A binder for small ribosomal subunit protein bS6 from the Microgenomates group faces a mixed chemical surface. Hydrophobic side chains lie across the target's strands, interspersed with charged ones and bordered by loops and a helix. Covering the greasy patches can strip water from their polar neighbours, which then need new partners.

All structures and binding changes here are computed predictions, unconfirmed by measurement.

The target: MRVCMYEMTVLFSPDLSSADLQLSQDAVEKVVTSNKGKIVEKQDWGRKLLSYKIKKRDEAVFQFYILELPCEVAQTVEHEVLLSNGVLRNLVVRKEDDNSKK

The starting design, a 91-residue minibinder: GKITKKEKRELRRLVRKAARLARKVYGDDEEPGDEDKLEKAIRELRKLFRKLKKKDPEEAKKEFLMHLVQFLPPRQSQVYESSEDYSFFLQ

In silico complex, binder last:
């Protein structure tokens, strides 16, 4: 089993209470660990105005994760996170090595 | 060096432009020249993003991802090979 590193950016609904936001974040993190992944780093990017409305909202709460996942489950994790309560958007990008020699 | 507010605005503009053009090219609203405009926008974005990564790689990536996640439609959510995989805009 090979592991890969990923950068995951998640937008949470701005309508969640602090408690419900924490529950949604816990659920997202459970998706990762349930797929044998590890959360290497979390960064709270905060509540930010959106460039255009998403589901009639002008704002979202942005959370950033560095993940270690079995490479074959990355798509499953992406999909399950997107389906989680309180998640408006999800973007998963494989973390590249610092230098492309091409 | 630090990424300036002007550079952050330009990165946002180019990501938004590329995403908007991609929606036209792969949607029902394609007009003559839109594919060429998309290719040009991607080249401009690539140049700027690489320049910013030389100045502050973590901040540049943060700014890029913040804009990308907003501008790509949810149906295009998938796992991408790298932040320089501009296929974000070719699907």
């Amino acid at each position: 089993m090979r592991v890969c590193m990923y950068e995951m950016t998640v937008l949470f609904s701005p309508d969640l209470s602090s408690a419900d936001l924490q529950l949604s974040q816990d659920a997202v993190e459970k998706v990762v660990t349930s797929n044998k992944g590890k959360i290497v780093e979390k960064q709270d990017w905060g509540r930010k105005l959106l460039s255009y409305k998403i589901k009639k909202r002008d704002e979202a709460v942005f959370q950033f994760y560095i993940l270690e996942l079995p490479c074959e489950v990355a798509q499953t994790v992406e999909h399950e996170v997107l389906l989680s309560n309180g998640v408006l958007r999800n973007l998963v990008v494989r973390k590249e090595d610092d230098n492309s020699k091409k | 060096g630090k990424i300036t507010k002007k550079e952050k605005r330009e990165l946002r503009r180019l990501v938004r432009k590329a995403a908007r053009l991609a929606r036209k090219v792969y949607g029902d609203d394609e007009e003559p020249g839109d594919e060429d405009k998309l290719e040009k926008a991607i080249r401009e974005l690539r140049k700027l993003f690489r320049k910013l990564k030389k100045k502050d790689p973590e901040e540049a990536k943060k700014e890029f991802l913040m804009h990308l996640v907003q501008f790509l439609p949810p149906r295009q959510s998938q796992v991408y090979e790298s932040s320089e995989d501009y296929s974000f805009f070719l699907q």

The binder meets the target mostly through its third helix and the loop that follows. Each design mutates the running best, and its mutations are kept only if predicted binding improves.

The first design combines K53Q, at a helix 2 position with no stable target contact, and F88L, where the loop's phenylalanine rests on target V93. The predicted effect is to reduce binding relative to the start. Neither new residue holds a contact, so leucine may be too short to replace the ring.

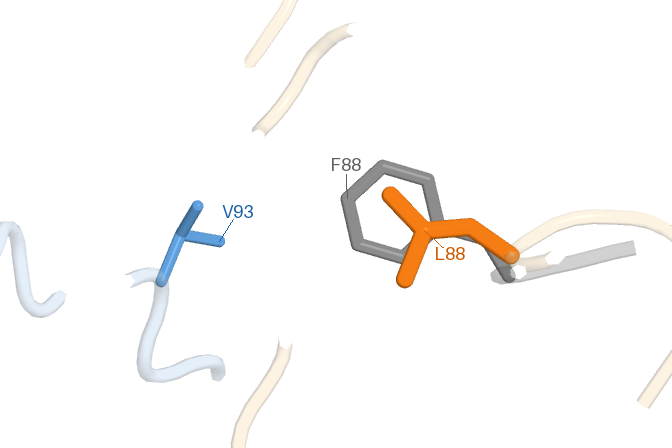
F88L beside target V93, with the old side chain gray, the new one orange and target residues blue. Here and below, any dashes link polar atoms that lie close in one sampled model; the text counts only contacts that most of the models share.

L65Y changes a helix 3 leucine that lies against target E7. This binder is predicted to outperform the running best, and L65Y is carried forward. Tyrosine hydrogen-bonds to target E7 and also reaches target F64, L91 and V93. It likely suits this mixed patch by offering a ring to the hydrophobic residues and a hydroxyl to the acid.

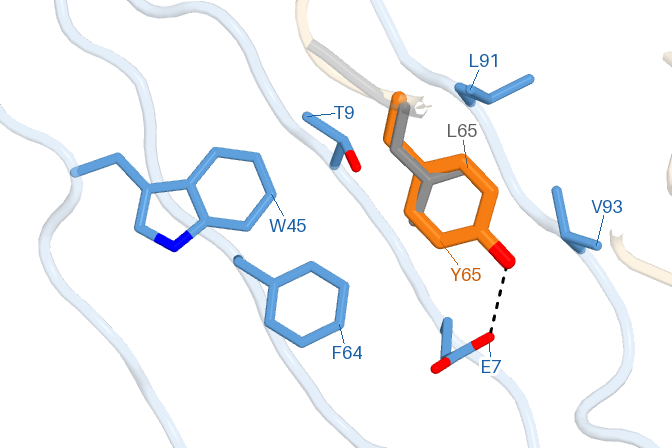
L65Y among target E7, F64, L91 and V93.

Next come S77W and V79M in the loop. In the running best, the serine hydrogen-bonds to target E78 and H79, while the valine nestles among target Y6, A74, Q75, E78 and V92. The variant is predicted to bind far more weakly. Both positions lose their contacts, the binder shifts, and its Y80 gives up a backbone hydrogen bond to target V92. Extra bulk at either position could be dislodging the loop.

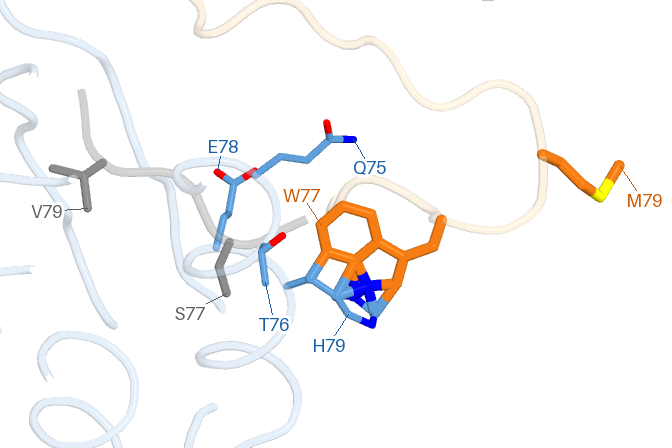
S77W and V79M near target Q75, E78 and H79, with the old binder overlaid on the new pose.

Y65K replaces the tyrosine spanning target E7 and the hydrophobic patch, and P74D replaces a loop proline against target R89. The modelled complex binds much less tightly than the running best. Both new residues form salt bridges, to target E7 and R89 respectively, but the lysine misses target L91 and V93, and binder K61 loses its own bridge to E7. The new charge pairs apparently cannot repay those losses.

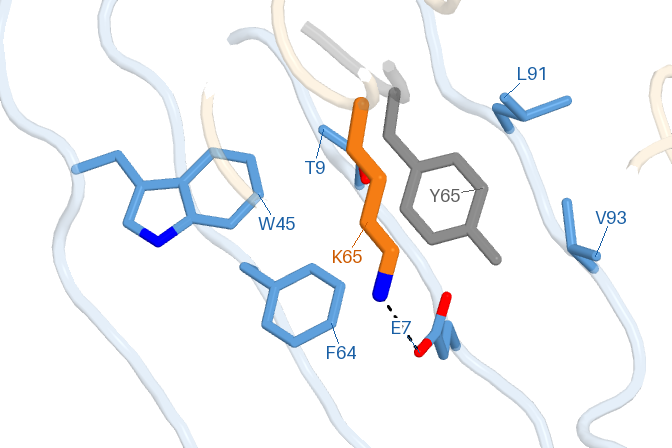
Y65K with target E7, W45, F64, L91 and V93.

K53R changes a lysine that now grazes target E96. Alongside it, Q70L changes a helix 3 glutamine that touches target L50 and F62 and hydrogen-bonds to the backbone of target S51. This binder is predicted to fall far below the running best. Its placement is too uncertain for contacts to explain why.

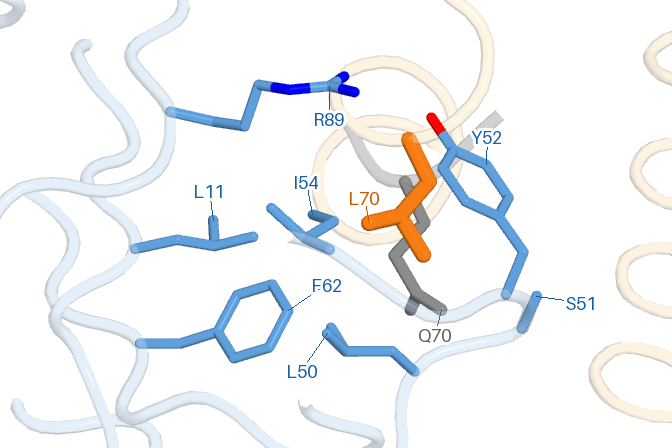
Q70L near target L50, S51, Y52 and F62.

L68F and V69Q alter helix 3 neighbours that both touch target L91, with the valine also meeting target T9 and L11. Their predicted effect is to reduce binding sharply. Phenylalanine finds no lasting contact, and glutamine hydrogen-bonds to the backbone of target T9 but leaves L11. Lost hydrophobic fit is a plausible cause, though either mutation could be responsible.

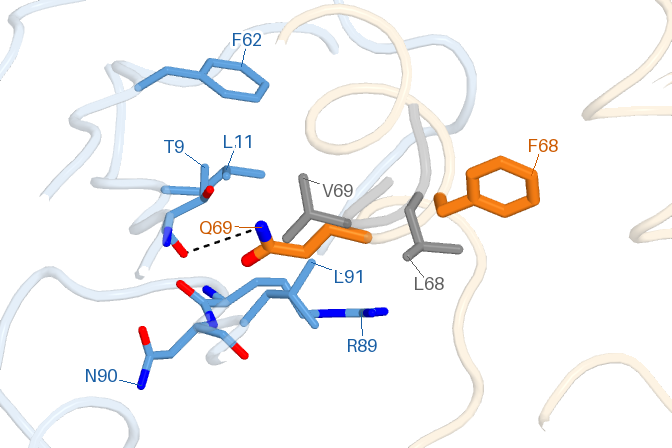
L68F and V69Q around target T9, L11, R89 and L91.

Q70D acts alone on the glutamine beside target L50, S51 and F62. In the prediction, the binder performs like the running best. Aspartate drops the L50 and F62 contacts but hydrogen-bonds to both the backbone and side chain of target S51, which may be an even trade.

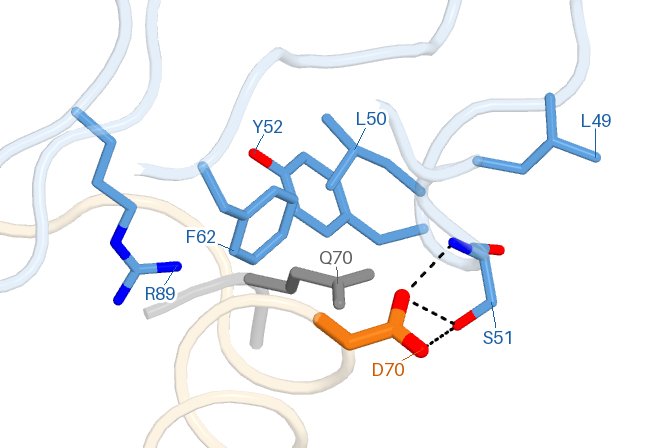
Q70D with target L50, S51 and F62.

F71W enlarges the ring at the end of helix 3, against target S51 and Y52, while L72F changes a loop residue whose backbone bonds to target R89. Variant and running best are expected to bind about equally. Tryptophan keeps both partners and adds a backbone hydrogen bond to Y52, which the new phenylalanine skims. The binder loses backbone bonds to target R89, perhaps cancelling any gain.

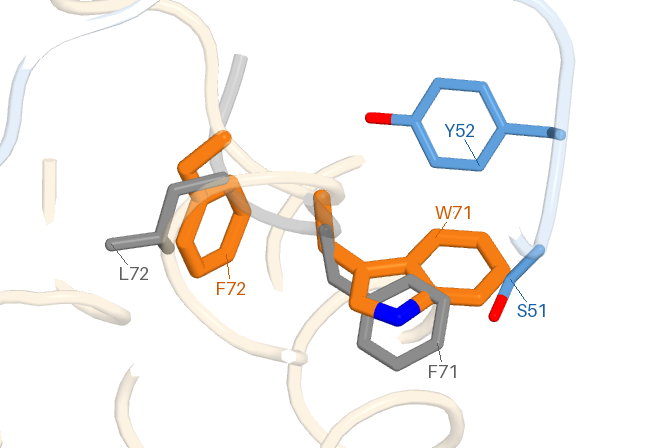
F71W and L72F beside target S51 and Y52.

F71W appears again, now with K53E at the lysine bordering target E96. The computed complex binds far less tightly than the running best. Tryptophan touches only target Y52, glutamate holds no contact, and binder Y65 and Y80 lose target L91 and V93 respectively. Repulsion from E96 might contribute, but K53E is never tested alone.

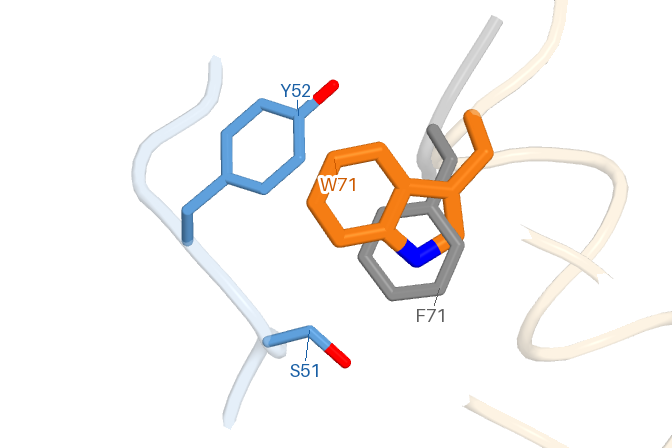
F71W with target S51 and Y52.

Y65F removes the hydroxyl that bonds to target E7, and E81D shortens a loop glutamate salt-bridged to target R94. The binder is predicted to underperform the running best. The ring still meets target F64 and V93 but trades L91 for W45, and both the hydrogen bond and the salt bridge disappear. Either polar link could matter.

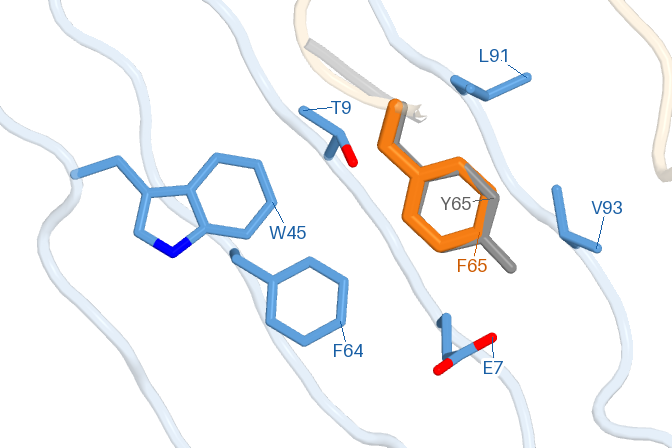
Y65F among target E7, W45, F64, L91 and V93.

S82P and S83E replace loop serines that contact target E96, the latter through a hydrogen bond. They do essentially nothing to predicted binding. Proline settles against target R94 and E96 while glutamate has no regular partner, suggesting that this hydrogen bond is dispensable.

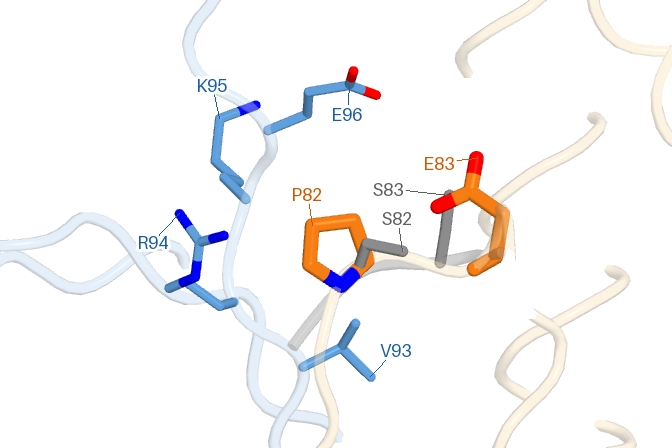
S82P and S83E near target R94 and E96.

K62V swaps out a helix 3 lysine lying against target W45. The modelled binder underperforms the running best. Valine still touches W45, although binder Y80 loses target V93. A short, branched side chain may cover the indole less well, and valine is generally less comfortable in a helix.

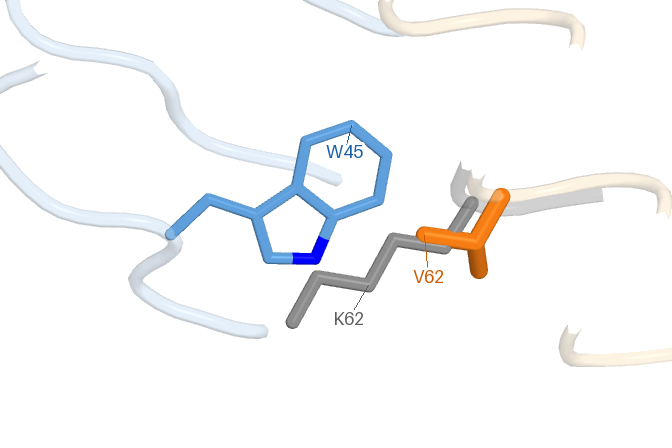
K62V against target W45.

R12K changes a helix 1 arginine hydrogen-bonded to target S51, and F71H changes the ring against target S51 and Y52. The variant is predicted to bind tighter, so both mutations join the running best. Lysine lets go of the target, histidine keeps only Y52, and binder L72 gains target L91. A small resettling may help, but the contacts do not clearly explain the improvement.

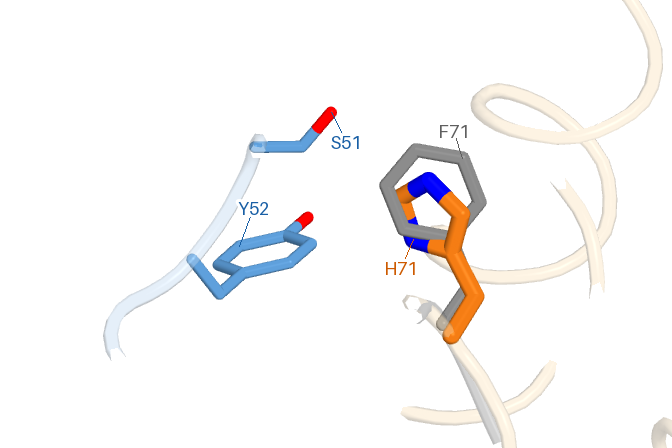
F71H beside target S51 and Y52.

I3L sits near the binder's N terminus without a target partner, while Q78I changes a loop residue paired backbone to backbone with target V92. The predicted complex is about as tight as the running best. Leucine stays out of contact and isoleucine only brushes target E78 and V92. A hydrogen bond gained between binder S77 and target H79 may compensate.

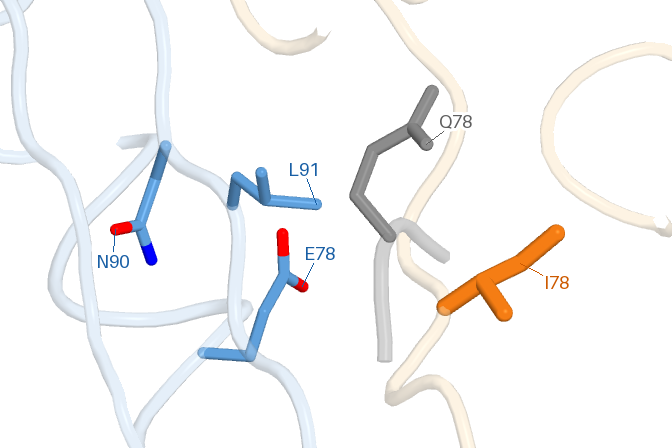
Q78I near target E78, N90 and L91.

V69I adds a carbon to the valine among target T9, L11, F62 and L91. This binder is expected to match the running best. Isoleucine gives up F62 but leans on target R89 and N90, so the site seems to tolerate a slightly larger hydrophobic residue without rewarding it.

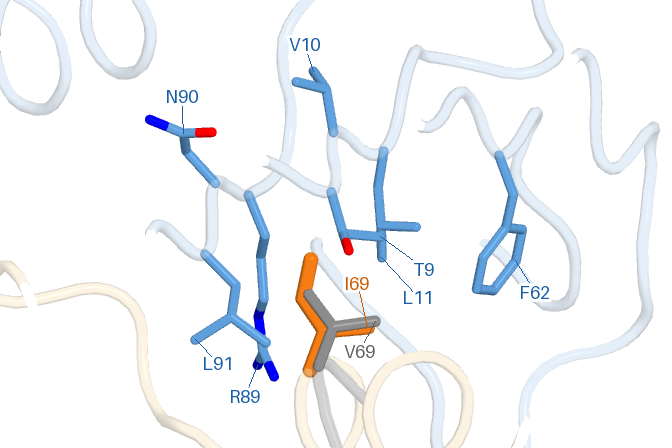
V69I among target T9, L11, R89, N90 and L91.

I42V in helix 2 and D85I in the final loop both alter residues with no persistent target contact. Their computed effect is a large drop in binding. The new isoleucine meets target V93, while binder F88 loses it. Displacing that ring may be costly, as the F88L design suggests, though I42V could also disturb the binder's own fold.

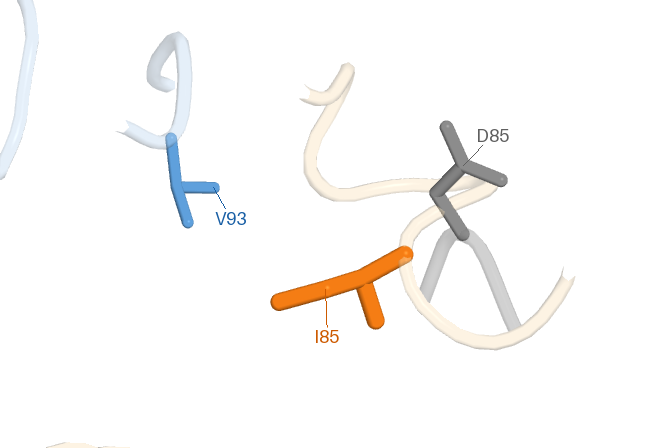
D85I beside target V93.

Y65M replaces the tyrosine bonded to target E7, and Q78R replaces the glutamine whose backbone pairs with target V92. The binder is predicted to perform far worse than the running best. Methionine keeps tyrosine's neighbours but not its hydrogen bond, arginine's backbone bonds to target E78 instead of V92, and binder K61 loses its salt bridge to E7. Covering that acid without a polar partner may be part of the cost.

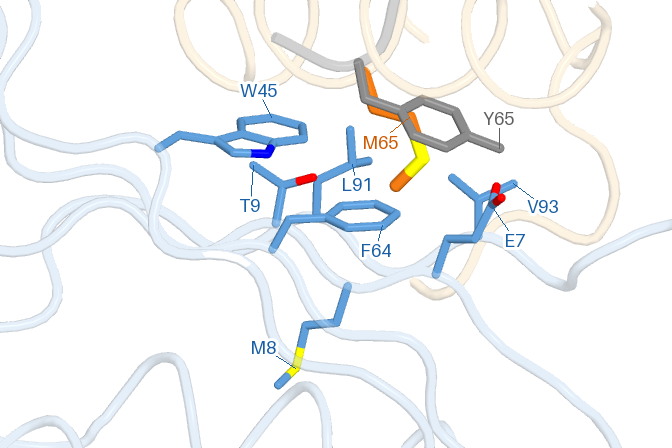
Y65M among target E7, F64, L91 and V93.

R75G removes a loop arginine with no lasting contact, and Q76R changes a glutamine at the edge of target E78. The variant is predicted to bind tighter, and both mutations are kept. Each new residue lightly touches target L82, with arginine also skimming E78, while binder P74 regains target R89 and binder S77 bonds to target H79. Glycine's flexibility or arginine's charge near E78 could help seat the loop.

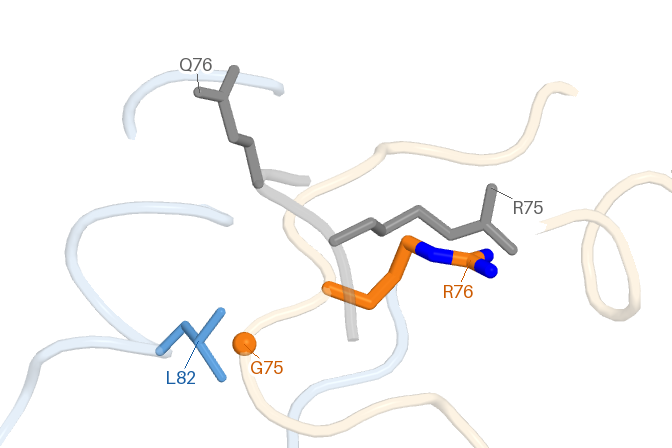
R75G and Q76R near target L82, with the old binder overlaid on the new pose.

H67Q changes a helix 3 histidine without a regular target partner. The modelled complex binds about as tightly as the running best, so the mutation is dropped. Glutamine adds a hydrogen bond to target S51, perhaps worth little more than the bonds to water it replaces.

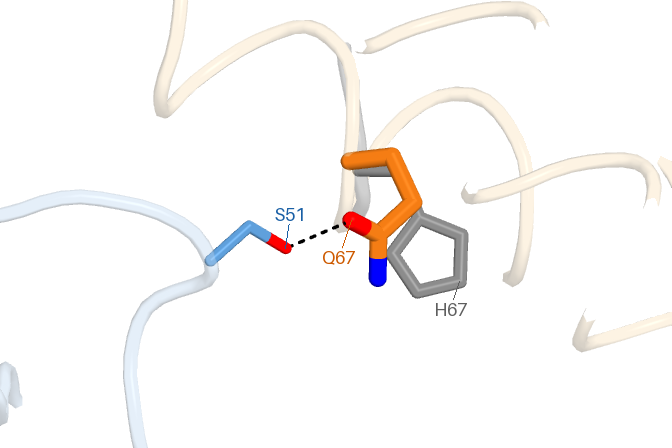
H67Q beside target S51.

The best design overall carries R12K, L65Y, F71H, R75G and Q76R. It is predicted to bind far better than the start, and its interface is modelled with confidence.

Its sequence: GKITKKEKRELKRLVRKAARLARKVYGDDEEPGDEDKLEKAIRELRKLFRKLKKKDPEEAKKEFYMHLVQHLPPGRSQVYESSEDYSFFLQ

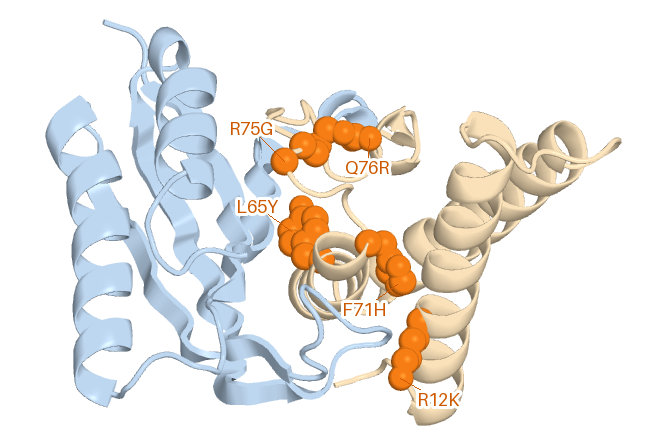
The final complex, with the target pale blue, the binder pale orange and the mutated side chains as orange spheres.

Against this target, the predictions favor hydrophobic coverage that also satisfies nearby polar groups. The clearest case is tyrosine at binder position 65, covering target F64, L91 and V93 while bonding to E7. On the same helix, they favor lysines at 61 and 62 for target E7 and W45, aliphatic residues at 68 and 69, and a polar residue at 70 that can bond to target S51. Binder M66, never varied, covers target W45 and F62, and histidine at 71 is enough to meet target Y52.

In the binder's loop, the predictions favor small residues at 77 and 79, the glycine and arginine pair at 75 and 76, and keeping Y80's backbone pairing, E81's salt bridge and F88's ring on target V93. Much of that evidence comes from paired mutations, so individual contributions remain uncertain. The changes to avoid are those that crowd the loop against the target's helix, leave target E7 without a polar partner, or trade hydrophobic contact on the strands for new charge pairs.